Student: What is the target, and where does the binder sit on it?

Tutor: It is a ferredoxin from Bacteroidota, possibly just one domain of the protein. The site is a patch of strands and neighbouring loops, where greasy side chains lie beside polar and charged ones. Every structure and binding outcome we discuss is computed, not measured.

Student: The target's sequence is MRKLEMRKKVILFCDGNKCSKDNKNNRKMFRGLIKQTEMKGEVEIIKTQCTDNCKCAPVVGFQPDNVWYGEVSEKKIPQLFEEHVAHAKLLNHDNSQ

The starting minibinder, 82 residues long, is PSLKERFIEFYREFVRKHRLPERIDEPGVVEIPSSKITKFFIALDERFPGITRYLNIEGVYPPGADEDDEDGRVANLVIRLN

This is the structural model for those sequences.
Amino acid sequence: MRKLEMRKKVILFCDGNKCSKDNKNNRKMFRGLIKQTEMKGEVEIIKTQCTDNCKCAPVVGFQPDNVWYGEVSEKKIPQLFEEHVAHAKLLNHDNSQ
Amino acid sequence: PSLKERFIEFYREFVRKHRLPERIDEPGVVEIPSSKITKFFIALDERFPGITRYLNIEGVYPPGADEDDEDGRVANLVIRLN
Repeated sequence: MRKLEMRKKVILFCDGNKCSKDNKNNRKMFRGLIKQTEMKGEVEIIKTQCTDNCKCAPVVGFQPDNVWYGEVSEKKIPQLFEEHVAHAKLLNHDNSQ
Repeated sequence: PSLKERFIEFYREFVRKHRLPERIDEPGVVEIPSSKITKFFIALDERFPGITRYLNIEGVYPPGADEDDEDGRVANLVIRLN
């Protein structure tokens, strides 16, 4: 039987000049969702140097799904969190957001 | 070769291609500078589709970094293949 690793989810935030201000707010929102769902020990937030994708700012990546998004706005954050971080842990999935 | 050995070989090829210093902490554990993180994961998934689901990923900061400083420091990644 193969051992399954229960690893942390990782949210990576570009911290380049074009991303840093918007992603500061985005990180705040993700931290709020992490607290609301009691996932602090299960999620790691990492700031990364921006690498040539700045015209799609702000850039946010998710691991282990290995998916990267540009132009991440406040209204998209709950959906991104549910899809890549919590999956089914948000008790009140609300499509109005 | 084992999957860890193949991963290390891929990492060495990647750092050589990008003129980066090799930083292997132990078998299956490597460090990637912040500036190459996106390129690394794209190339990694092309060579080993789906491998990211078996990785532990941690941020590491240069000496003197304040992790509470939201305006301050970017992280390199330490990546462990289990």

Every swap is in the binder. Beginning with F41L, how would you rate it?

Tutor: Neutral, most likely, by the prediction. In the binder's second helix, F41 rests on the target's Q63. Leucine does too, and adds a backbone hydrogen bond to the target's N66, while the binder's R53 loses one to the target's R7. The aromatic ring seems dispensable. The starting sequence remains the working design.

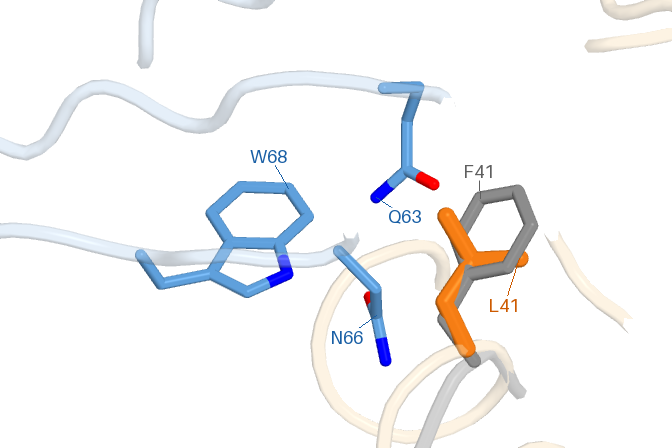
F41L is shown with the old side chain in gray, the new one in orange, and target residues Q63, N66 and W68 in blue. Only one of the repeated predictions is pictured each time, with dashes for its possible hydrogen bonds; the discussion ignores those that don't recur across predictions.

Student: Is R53E a gain-of-affinity swap?

Tutor: No, predicted affinity is about unchanged, so we keep arginine. This loop residue has a salt bridge with the target's D65, besides that backbone bond to R7. Glutamate has neither, only grazing the target's P64, and the binder shifts. Since reversing the charge is tolerated, the bridge probably contributes little.

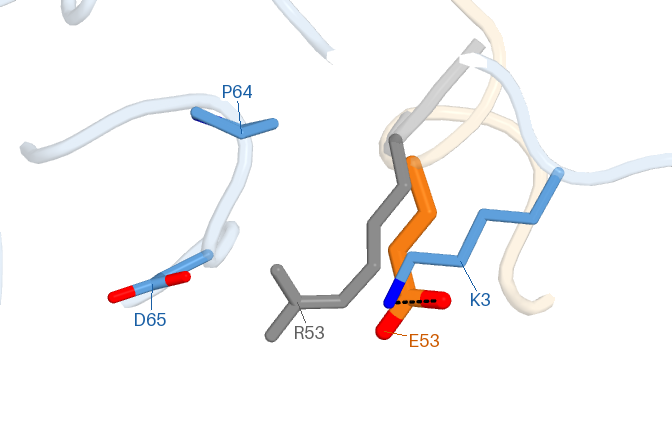
R53E is shown with target residues K3, P64 and D65.

Student: Does T38Q weaken the interaction?

Tutor: No, the modelled interaction tightens. From the second helix, threonine hardly reaches the target's T51, N53 and W68. Glutamine hydrogen-bonds to T51 and N53 and lies against T51 and W68, so it plausibly fills space that threonine leaves open. This variant becomes the working design.

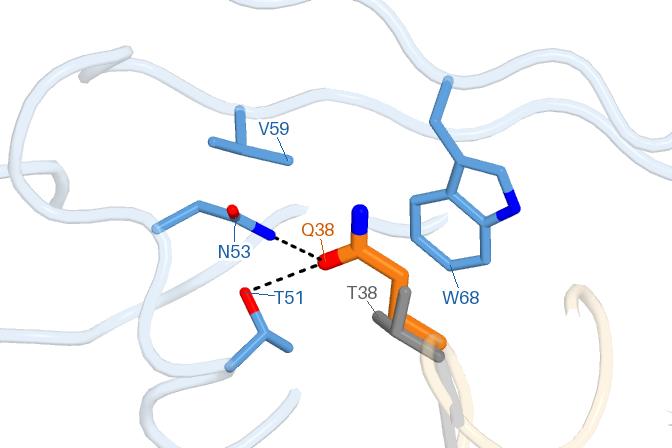
T38Q is shown with target residues T51, N53, V59 and W68.

Student: Suppose I claim that F41E binds better than the working design. Do you agree?

Tutor: I disagree; it is predicted to bind worse, and we drop it. Glutamate stays against the target's Q63 and hydrogen-bonds to Q63 and W68, but the backbone bond that F41 now makes to N66 goes. The binder's Q38 also loses its hold on the target's T51. Pulling a charge away from water probably costs more than the new bonds repay.

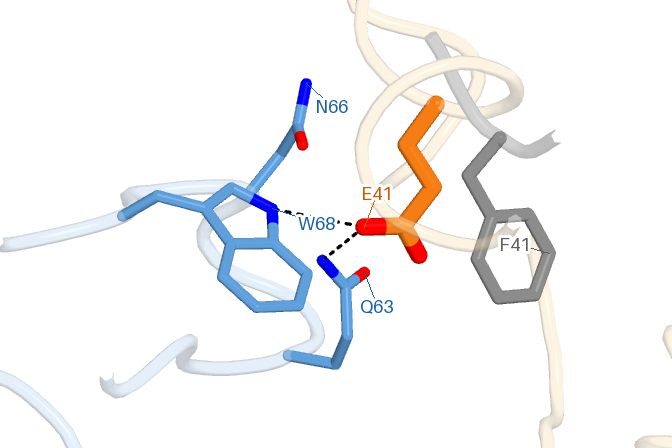
F41E is shown with target residues Q63, N66 and W68.

Student: How do you rate F41W, R53L and N82S together?

Tutor: Very harmful, the prediction says, so none is kept. Tryptophan lies against the target's Q63 and N66, leucine gives up arginine's bonds to R7 and D65, and the binder's terminal residue 82 stays out of contact. The binder shifts, and its S34, I37 and T52 lose their links to the target's Q49, L12 and P64, respectively. The big ring may crowd the interface, but no single swap can be blamed.

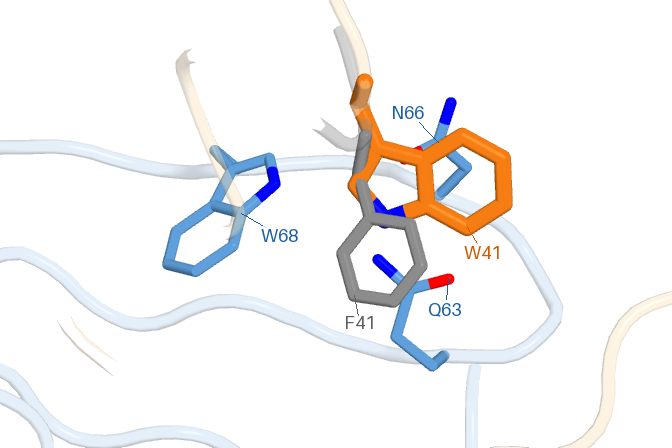
F41W is shown with target residues Q63, N66 and W68.

Student: Does Q38I gain affinity?

Tutor: No, computed affinity is about the same, and glutamine stays. Isoleucine cannot make the hydrogen bonds to the target's T51 and N53, but still nestles against T51 and W68. That suggests packing can suffice here.

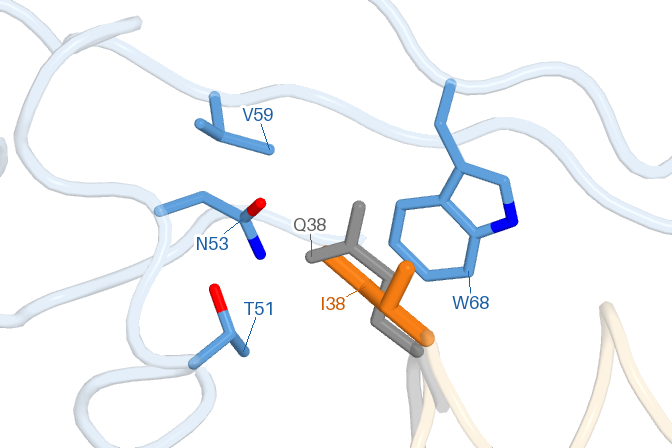
Q38I is shown with target residues T51, N53, V59 and W68.

Student: Does S34E weaken the interaction?

Tutor: Yes, it does in the model, so serine stays. This second-helix residue sits against the target's T48 and hydrogen-bonds to the backbone of Q49. Glutamate keeps that bond but leans on Q49 instead of T48. Further along the helix, I37 leaves the target's L12 and Q38 loses its bond to N53. A long, charged side chain may keep the helix from seating closely.

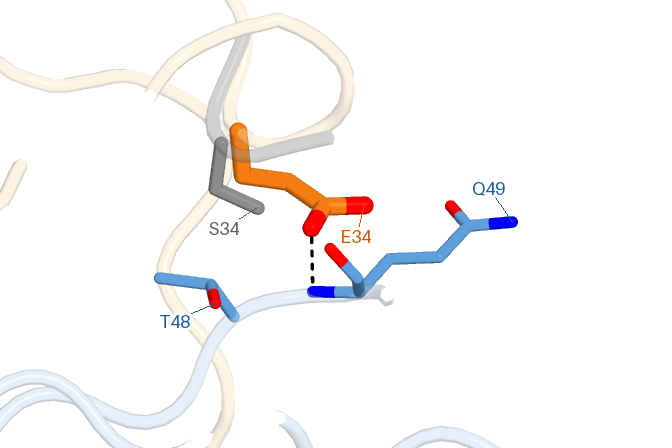
S34E is shown with target residues T48 and Q49.

Student: I claim that F41L, Y54G and E70D together make a better binder. Agree or disagree?

Tutor: Disagree; the variant is predicted to be about equal and is not kept. Leucine preserves phenylalanine's contacts, and loop position 54 only brushes the target's R7 either way. In another loop, E70 pairs with the target's R31, while aspartate pairs with both R27 and R31. However, the binder's D71 loses its bridge to R27, so the acids may simply be trading partners.

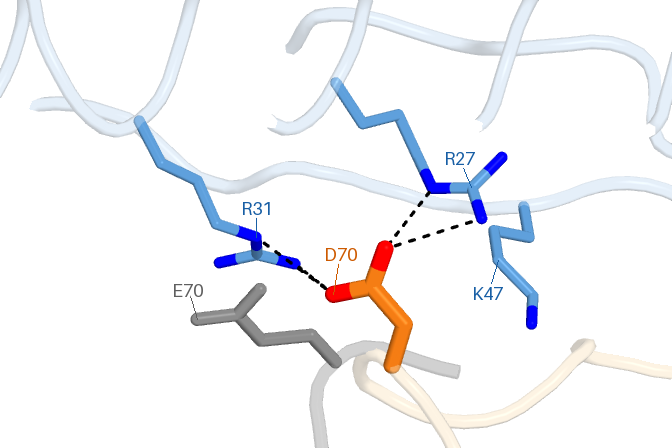
E70D is shown with target residues R27, R31 and K47.

Student: What is your rating of I37F?

Tutor: Harmful, most likely, going by the model, so we leave it out. Isoleucine, in the second helix, meets the target's L12, a natural greasy pairing. Phenylalanine touches L12, T48, T51 and W68, but the binder's Q38 loses contact with T51. The ring probably crowds its neighbour, and touching more residues need not mean fitting better.

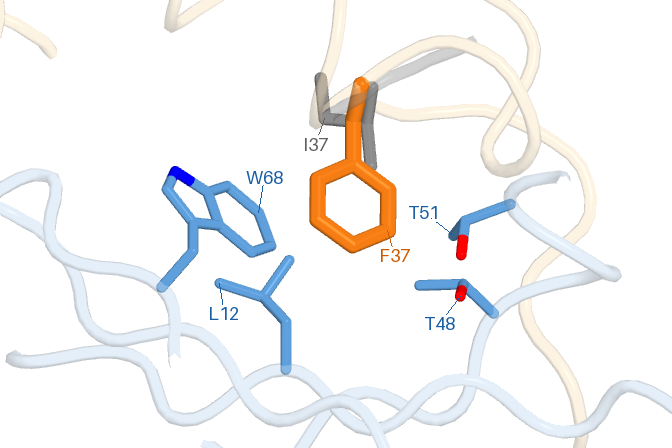
I37F is shown with target residues L12, T48, T51 and W68.

Student: Do S35G, I42V and E58S together raise affinity?

Tutor: No, expected affinity barely moves, and none is carried forward. In the second helix, position 35 only skims the target's Q49, C50 and T51 either way, while the shorter valine loses I42's contact with W68. Strand position 58 goes from no lasting contact to grazing the target's E44 and I46. The binder's K39 gains a bond to T51's backbone as Q38 loses its bond to T51, so small effects may cancel.

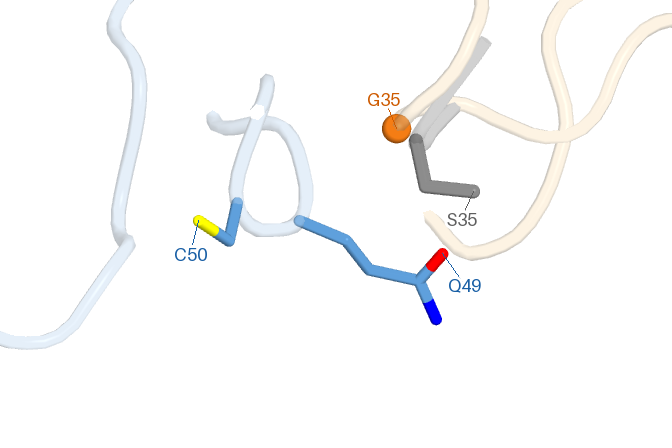
S35G is shown with target residues Q49 and C50.

Student: Does Q38W weaken the interaction?

Tutor: No, the predicted interaction is essentially unaffected, and we keep glutamine. Tryptophan replaces the hydrogen bonds with packing against the target's T51, N53 and W68. Position 38 appears to have room for a ring, unlike position 37.

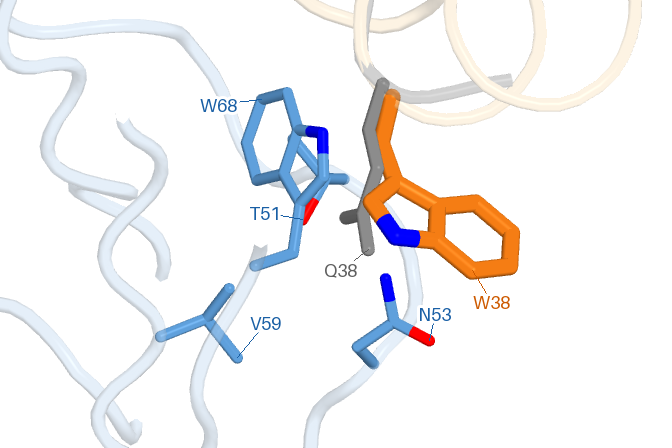
Q38W is shown with target residues T51, N53, V59 and W68.

Student: My claim is that Q38K, F41M and R73Y together beat the working design. Agreed?

Tutor: No, they come out about level in the prediction and are set aside. Lysine loses glutamine's hydrogen bonds but lies along the target's N53 and W68, and methionine keeps phenylalanine's contacts. The loop residue R73 has a salt bridge and a hydrogen bond with the target's D15. Tyrosine gives those up and rests on K47 and Q49. In this combination, the pairing with D15 looks replaceable.

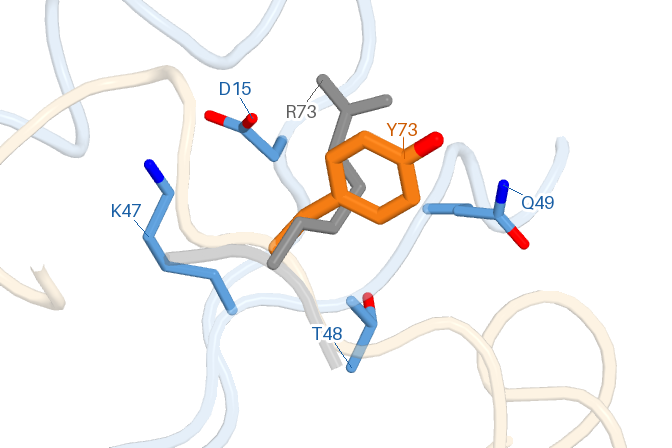
R73Y is shown with target residues D15, K47, T48 and Q49.

Student: How would you rate S35L, F41L and N56L together?

Tutor: Beneficial, most likely, according to the model, and this variant becomes the working design. L35 settles on the target's Q49, which serine only skimmed, and L41 keeps phenylalanine's contacts. In the binder's second strand, N56 hardly meets the target's R7, whereas leucine lies against M6 and K8, whose long side chains offer greasy surface. Next door, the binder's I57 gains a hydrogen bond from backbone to backbone with R7, and E58 settles on the target's L4 and M6. F41L alone looked neutral earlier, which points toward the other swaps, though neither is isolated.

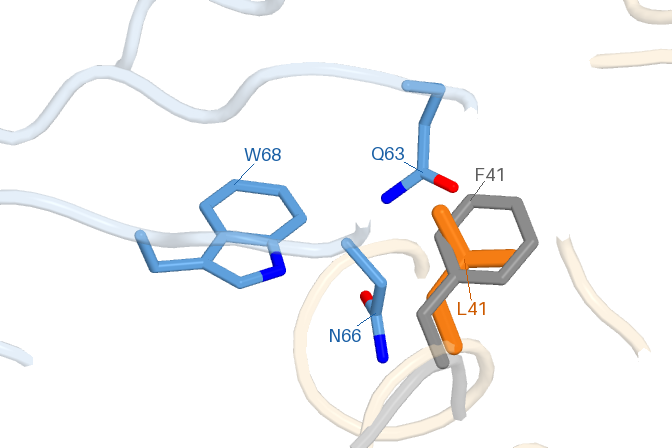
F41L is shown with target residues Q63, N66 and W68.

Student: Is V78A a gain-of-affinity swap?

Tutor: No, modelled affinity holds about steady, and valine stays. From the binder's third strand, valine presses on the target's M6, which alanine scarcely reaches. The binder's L56 and E58 also cover M6 in the working design, which may make this contact expendable.

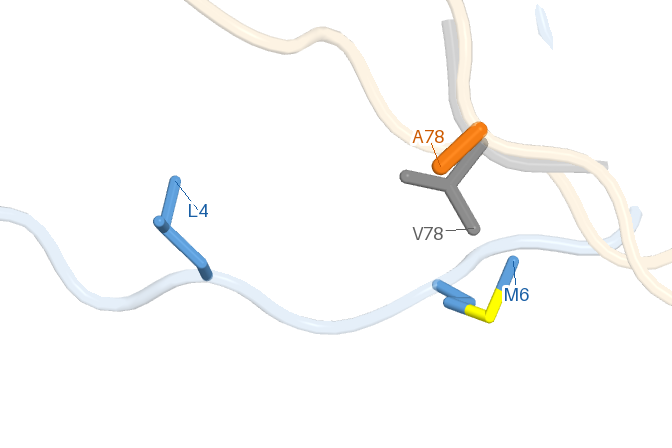
V78A is shown with target residues L4 and M6.

Student: Does E67Q weaken the interaction?

Tutor: No, the computed interaction is much the same, so the working design stands. This loop glutamate forms a salt bridge with the target's R2, while neutral glutamine only brushes R31 and I45. The binder's D71 also loses its bridges to the target's R27 and K47. These charge pairs seem to add little, perhaps because water competes for them.

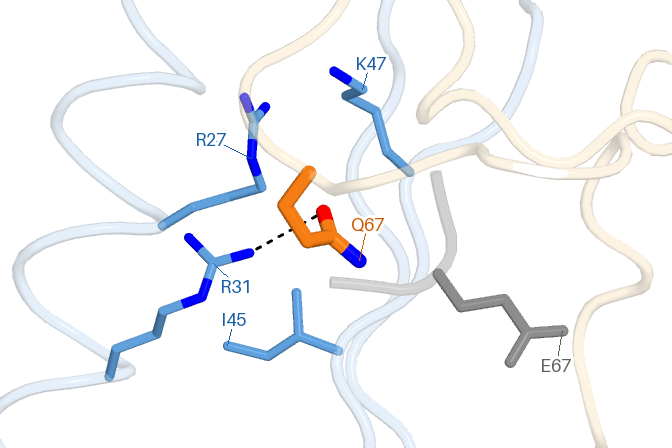
E67Q is shown with target residues R27, R31, I45 and K47, with the old binder laid onto the new pose.

Student: I claim the N82Q variant is a better binder. Agree or disagree?

Tutor: Agree, it is predicted to bind better, and it becomes the working design. Neither asparagine nor glutamine makes lasting contact with the target from this end of the chain, so the contacts do not explain the gain.

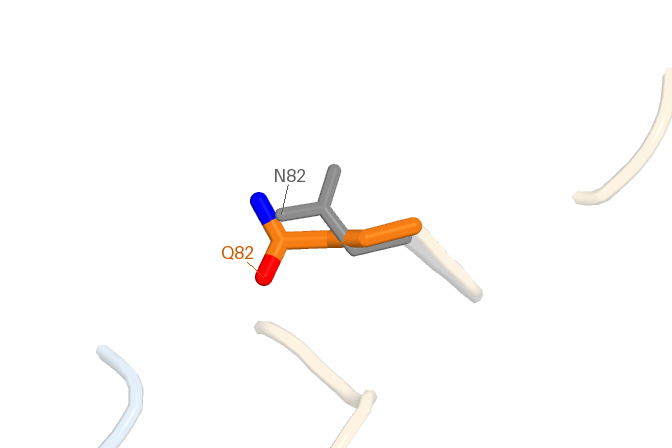
N82Q is shown, with no target residue close enough to be drawn.

Student: How do you rate R53P?

Tutor: Harmful, most likely, on the prediction, so arginine stays. R53's backbone now hydrogen-bonds to the target's K8. Proline merely grazes K8 and P64, and the binder's L41 loses its backbone bond to the target's N66. Glutamate also lost a backbone bond here without a predicted penalty, so proline's rigid ring may be the real problem, restricting the loop's shape.

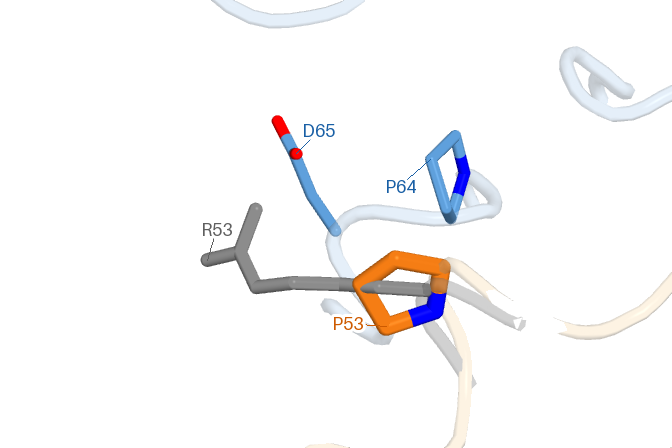
R53P is shown with target residues P64 and D65.

Student: Which design comes out best overall?

Tutor: The one carrying S35L, T38Q, F41L, N56L and N82Q. It is predicted to bind far better than the start, and its modelled interface is confident. Its sequence is PSLKERFIEFYREFVRKHRLPERIDEPGVVEIPSLKIQKFLIALDERFPGITRYLLIEGVYPPGADEDDEDGRVANLVIRLQ

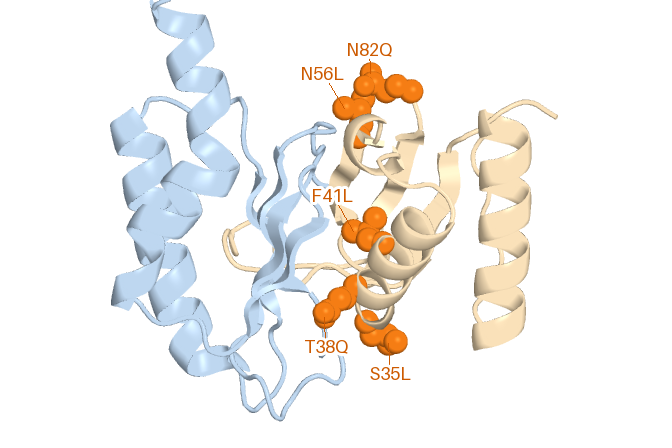
The final complex is shown with the target in pale blue, the binder in pale orange, and side chains that differ from the start as orange spheres.

Student: So what does this target want from a binder?

Tutor: The predictions favor a closely seated second helix. That means a small serine at 34 by the target's T48 and Q49, and isoleucine at 37 on L12. Position 38 needs to reach the target's W68, with glutamine, isoleucine and tryptophan doing comparably well. Position 41 suits a greasy side chain such as leucine or phenylalanine against the target's Q63.

They also favor, as a set with L41, leucines at 35 and 56 against the target's Q49 and its M6 and K8, accompanied by backbone pairing between the binder's strand and the target's R7. Glutamine at 82 is preferred for no visible reason, while individual loop salt bridges appear to matter little.

The things to avoid, by these predictions, are glutamate at 34 or 41, phenylalanine at 37, proline at 53, and the combination of F41W, R53L and N82S.